Researcher: The target is a histidine kinase from Enteroscipio rubneri: MELYERLAIKFLDDRHVEALLRRIEAGDSEAAYREAHSLKGVAGNLSFSALYRQASALSDALCAGDLGSARALMPQLLRVYDDVVSMLEPCRQGERSSDALVRDAEQRAEDDRRHRLSSERIGA

The starting minibinder is: NKFSEEERREIFNFILDVLSYILKLMRASGKYSKELLERLHKALDWLDDIDEKSKEGFEEIFRELAEILKKIEKNQ

The two are predicted to dock like this:
Amino acid sequence: MELYERLAIKFLDDRHVEALLRRIEAGDSEAAYREAHSLKGVAGNLSFSALYRQASALSDALCAGDLGSARALMPQLLRVYDDVVSMLEPCRQGERSSDALVRDAEQRAEDDRRHRLSSERIGA
Amino acid sequence: NKFSEEERREIFNFILDVLSYILKLMRASGKYSKELLERLHKALDWLDDIDEKSKEGFEEIFRELAEILKKIEKNQ
């Protein structure tokens, strides 16, 4: 199994998001920050750009101790995380190469950027 | 002689972060050595059994990761 695939699978099995939710609900902004910062780091290193952006925003809010903003950010982070899980499911079945996974993640990030630019041009 | 379950989870996350960072550096440089890839695969093997590791075992993996990082940064 390729190195990228092994790292991505271990990332999914770690249940970062459950631990993150628990620490935010407990009001432990320092522990939640450590979880969010770790999530951000790994997401960035593995080219999960949408997850990286959500984890980065969450990390910033938690660093400032702003649990209200952190709670408000969690629903979108969970949606983006579920997208990563879905993208990696074929890899967990032993079907696809790491190059395909990285390319797909980068393409989704590029598509999202182009969509925002198109909306801005229309003036919506 | 072992870290707590909570401590092991935090260390697991730290090691994943380091390994993913190393992979990012290797991809950015385009320089892949067979030795380096083997050492990274062994580090991932180590994680599969993290709940069985002694504190001394953790010290050994931290030293190994530090050595890998030094080697990569010198090869920029």

How does it sit?

Modeller: All structures and binding effects here are computed, not measured. The binder's first helix runs along target L7, F11, S38 and N45, with salt bridges near its beginning. Its second helix covers target L3 and L7 and offers acidic side chains to target R6 and K10.

Researcher: What happens when the binder takes L16M and L23Y together?

Modeller: The pair is predicted to be advantageous, and this candidate becomes the incumbent. M16 keeps leucine's contacts with target K10 and F11 and also reaches L7 and V42. Y23 lies against target L3, Y4 and L7, as leucine did. Binder N13 loses touch with target H16. Fuller hydrophobic packing may explain the gain, but neither mutation can be credited alone.

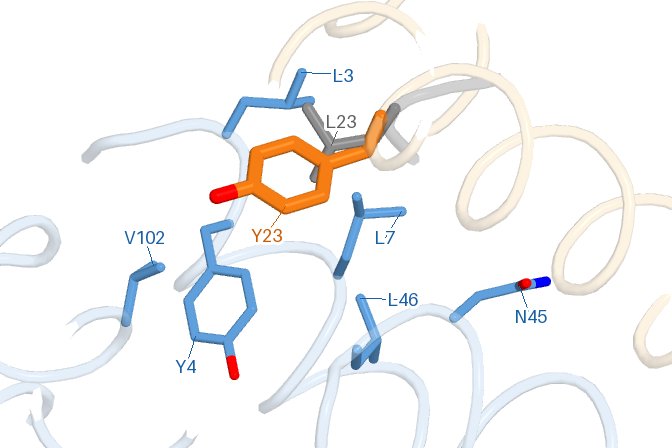
L23Y near target L3, Y4 and L7, with the old side chain gray, the new one orange and target residues blue. Each close-up shows one of several predicted models, with close polar atoms joined by dashes; the text follows the consensus of the predictions, so the two can differ.

Researcher: And F12K with D45Y?

Modeller: That combination is predicted to be severely damaging. Binder position 12 trades packing against target K10 and D14 for a salt bridge to D14, while position 45 loses its bridge to target R6. The pose shifts, and binder H41 and D48 also lose bonds to R6. Weaker anchoring there is a plausible cause, though either mutation could be responsible.

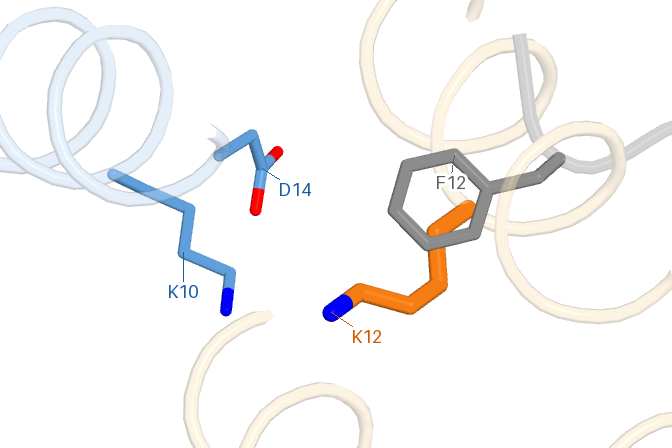
F12K beside target K10 and D14.

Researcher: What about L19M?

Modeller: It is predicted to be tolerated, with no real change. Methionine touches target L7 just as leucine does, so the incumbent stays.

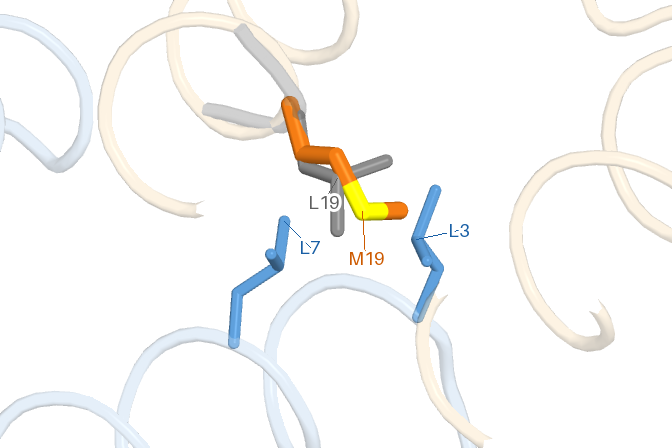
L19M with target L3 and L7.

Researcher: How does D17E fare?

Modeller: The prediction is advantageous, so E17 is carried forward. Aspartate only grazes the target around S38 and V42. Glutamate, one carbon longer, hydrogen-bonds to target S38, rests against S38 and V42, and makes a backbone hydrogen bond with N45. The extra reach probably helps.

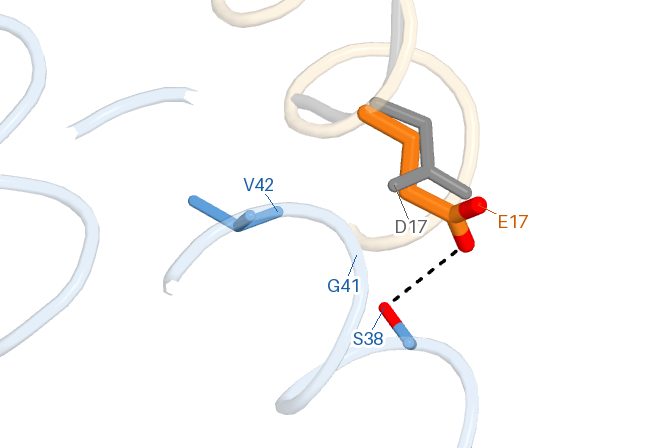
D17E near target S38, G41 and V42.

Researcher: What does R9A do?

Modeller: It is predicted to be tolerated, without a gain. Binder R9 forms a salt bridge with target E35 but sits near the positively charged R22 and R23. Alanine gives up attraction and repulsion alike, which may cancel out.

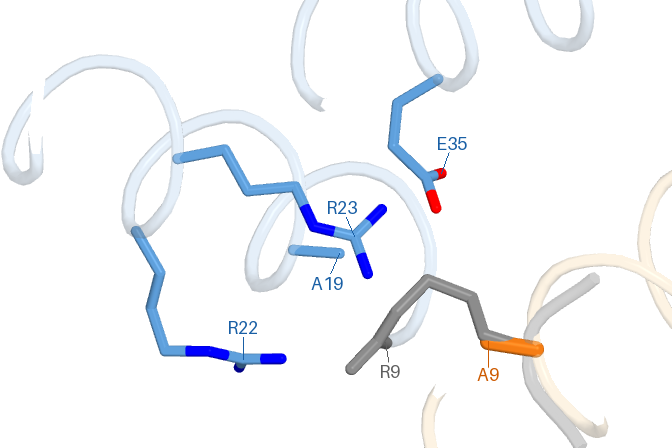
R9A with target A19, R22, R23 and E35.

Researcher: And D48N?

Modeller: This one is predicted to be highly damaging. Binder D48 bridges to target R6 and K10, and with asparagine the complex cannot be placed reliably. The side chains are similar in size, so the lost negative charge is the likely cause.

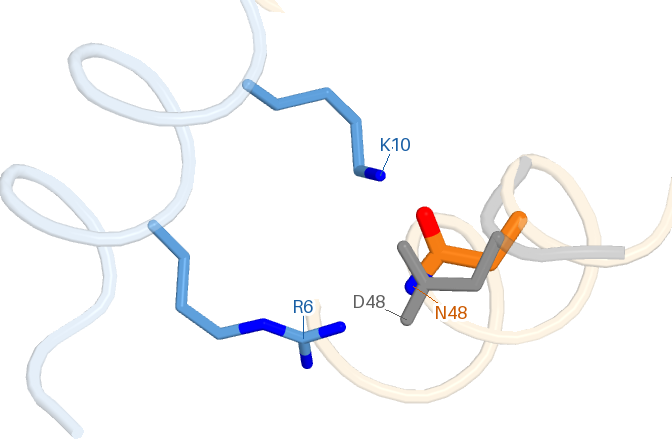
D48N laid onto the earlier pose, beside target R6 and K10.

Researcher: What comes of S20T?

Modeller: It is predicted to be tolerated, about level with the incumbent. Threonine retains the hydrogen bond to target N45 and the contact with L46. It also reaches target L7, but binder L19 loses that contact, perhaps making an even trade.

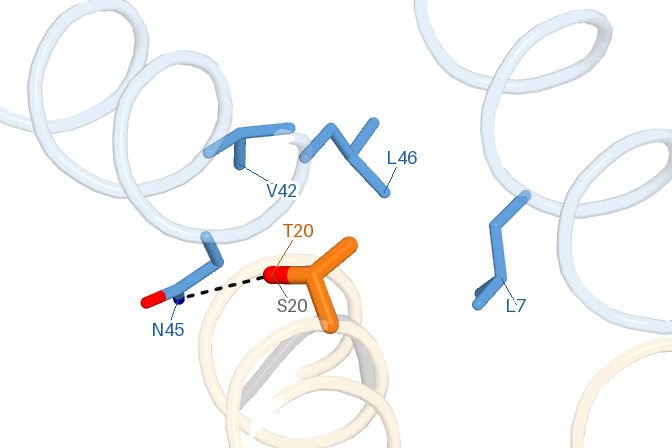
S20T among target L7, V42, N45 and L46.

Researcher: How about L44W?

Modeller: Tryptophan is predicted to be very damaging. Binder L44 nestles among target R6, L7 and K10, whereas the candidate has no dependable binding arrangement. The large ring system probably does not fit.

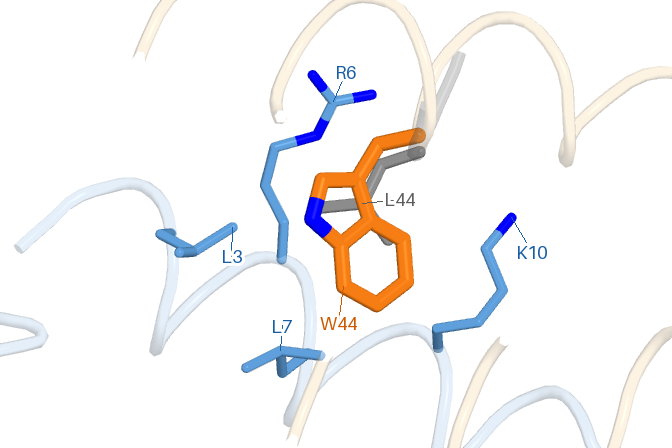
L44W with target L3, R6, L7 and K10.

Researcher: And M16I?

Modeller: The change is predicted to be tolerated, with no advantage, so M16 stays. Isoleucine holds target K10 and V42 but loses L7 and F11, and some polar links elsewhere disappear. The contacts do not explain why this costs so little.

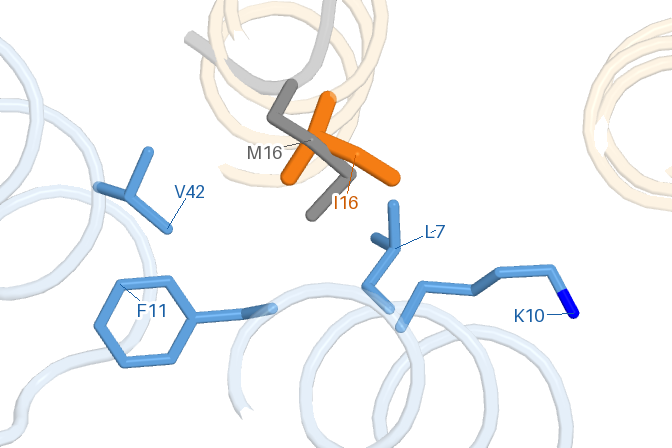
M16I among target L7, K10, F11 and V42.

Researcher: What about N13L?

Modeller: It is predicted to be tolerated, neither helping nor hurting. Binder N13 hydrogen-bonds to target H16 and E35, while leucine simply leans against E35 and S38. Those bonds appear dispensable.

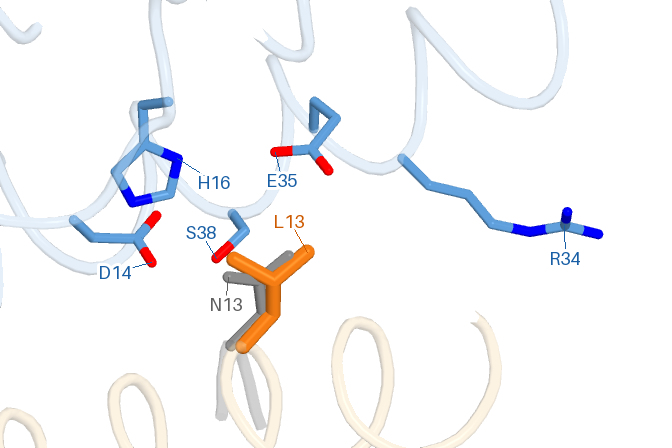
N13L near target H16, E35 and S38.

Researcher: What happens with L19F?

Modeller: That candidate is predicted to be badly damaging. Phenylalanine still touches target L7, but binder L44 loses target K10, and binder R9 no longer lies against target E35. Since leucine and methionine both suit position 19, a rigid ring may disturb the surrounding fit, though the contacts leave this uncertain.

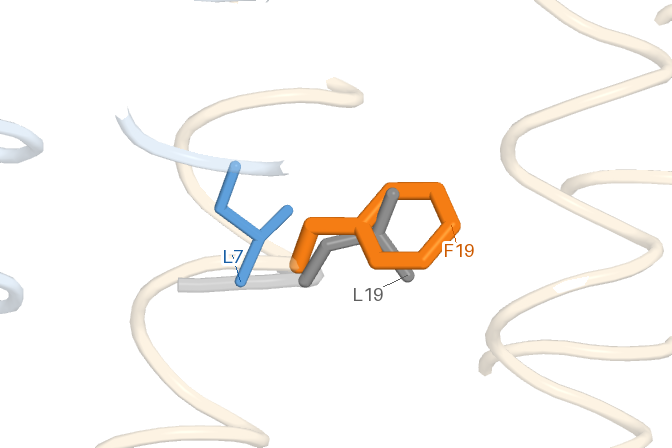
L19F beside target L7, with the old binder laid onto the new pose.

Researcher: And R9H?

Modeller: Histidine is predicted to be advantageous and joins the incumbent. It hydrogen-bonds to target E35 and rests against it, without arginine's positive charge near target R22 and R23. Binder E10 also gains a bridge to target R23, although it nears the like-charged E35. Alanine removes the charge without a gain, so the benefit may come from easing repulsion while still holding E35.

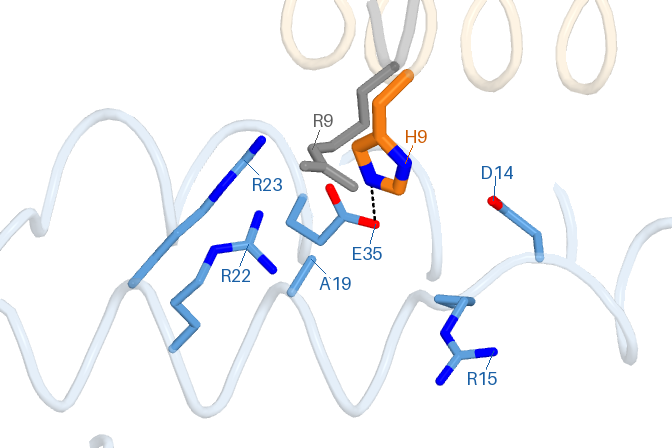
R9H near target R22, R23 and E35.

Researcher: How does L44Q do?

Modeller: It is predicted to be strongly damaging. Leucine's fit against target R6, L7 and K10 gives way to an uncertain pose. Together with the tryptophan result, this suggests the site needs both nonpolar character and moderate size.

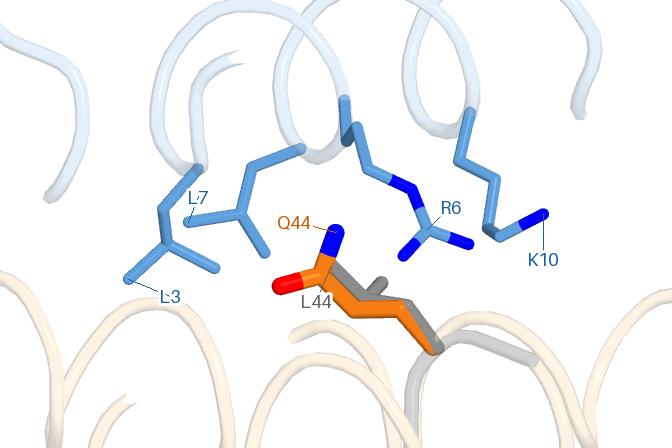
L44Q laid onto the earlier pose, with target L3, R6, L7 and K10.

Researcher: What about K24R?

Modeller: The swap is predicted to be tolerated, with no net effect. Both side chains lie against target N45, and arginine's added hydrogen bond to it brings no evident benefit.

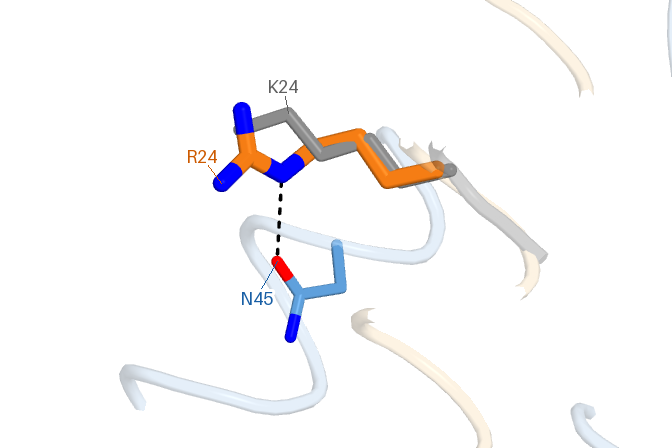
K24R beside target N45.

Researcher: And R27Q?

Modeller: This is predicted to be tolerated too, leaving the incumbent in place. Glutamine gives up arginine's contact with target V102 and its bridge to E106, while binder M26 picks up target L3. The lost contacts may be worth little, or the new one may compensate.

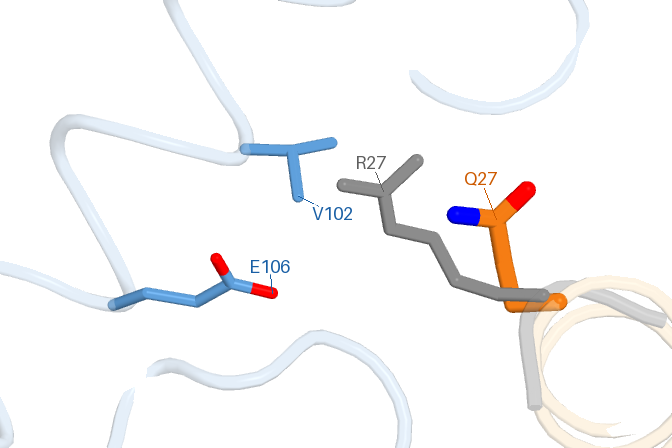
R27Q with target V102 and E106.

Researcher: What do E17R and L44M do together?

Modeller: They are predicted to be damaging. Binder R17 touches target S38 and V42 but lacks glutamate's hydrogen bond to S38. Binder M44 keeps leucine's neighbours, target R6, L7 and K10. The missing bond is a reasonable suspect, but position 44 is sensitive, so blame cannot be assigned.

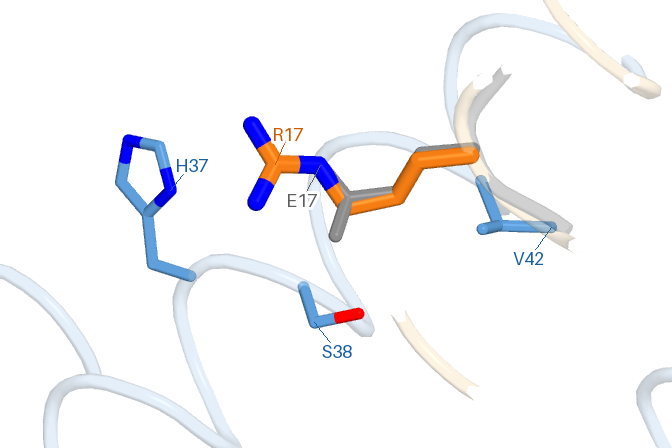
E17R near target H37, S38 and V42.

Researcher: And I15L with S20T?

Modeller: The pair is predicted to be damaging. Binder position 15 has no lasting contact with the target either way, and T20 again keeps target N45 and L46 while adding L7. The earlier tolerance of S20T hints at an indirect effect of I15L, but the contacts do not explain the loss.

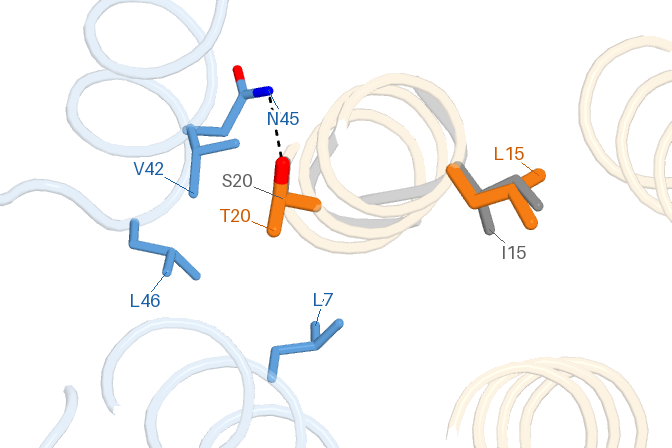
S20T, made with I15L, near target L7, V42, N45 and L46.

Researcher: How about Y23F?

Modeller: Phenylalanine is predicted to be tolerated, performing much like the incumbent's tyrosine. It covers the same target L3, Y4 and L7, so the hydroxyl seems unnecessary.

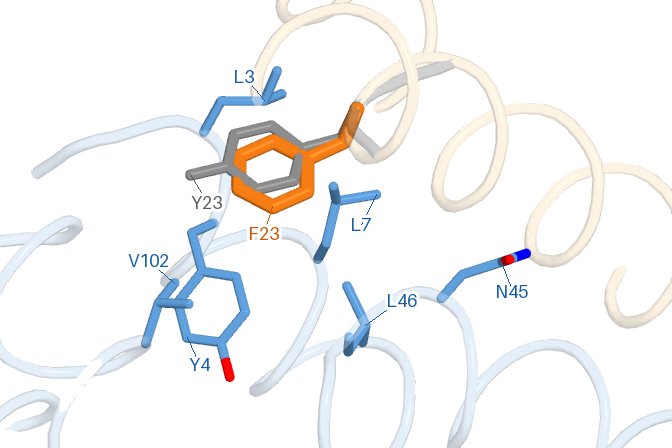
Y23F against target L3, Y4 and L7.

Researcher: What about S20T with K24R?

Modeller: Together they are predicted to be tolerated, again without a gain. Both binder residues hydrogen-bond to target N45, and T20 adds target L7, while binder L47 loses target K10. Extra contact around N45 seems to buy little, and the incumbent stands.

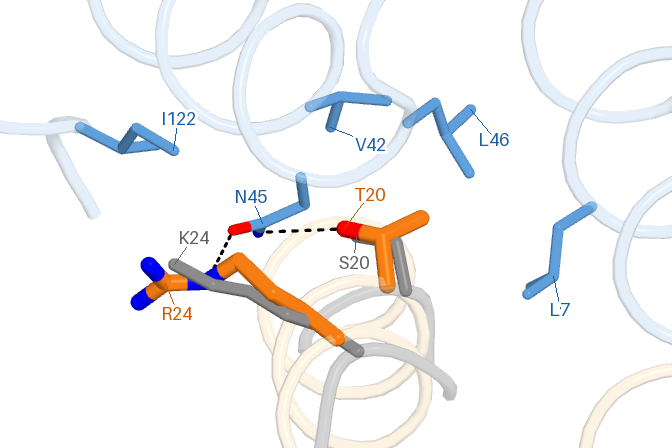
S20T and K24R around target L7, N45 and L46.

Researcher: Where does that leave the design?

Modeller: The best design overall is: NKFSEEERHEIFNFIMEVLSYIYKLMRASGKYSKELLERLHKALDWLDDIDEKSKEGFEEIFRELAEILKKIEKNQ

It carries R9H, L16M, D17E and L23Y, and is predicted to bind far better than the start, with a confidently modelled interface.

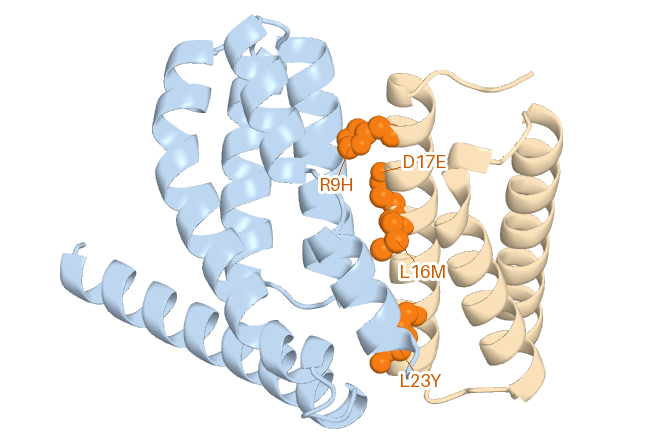
The whole final complex, with the target pale blue, the binder pale orange and side chains that differ from the start as orange spheres.

Researcher: What does this target want from a binder?

Modeller: The predictions favor anchoring at target R6, L7 and K10, with leucine at binder position 44 and a negative charge at 48. Binder F12 and D45 are best kept, although they are only changed together. The target's hydrophobic patch suits methionine or isoleucine at binder position 16, leucine or methionine at 19, and an aromatic ring at 23. Glutamate at 17 reaches target S38, and histidine at 9 engages target E35 without arginine's repulsion from the nearby basic residues. Binder positions 13, 20, 24 and 27 have some latitude.

The predictions argue against a bulky or polar side chain at binder position 44, neutralizing 48, or placing phenylalanine at 19.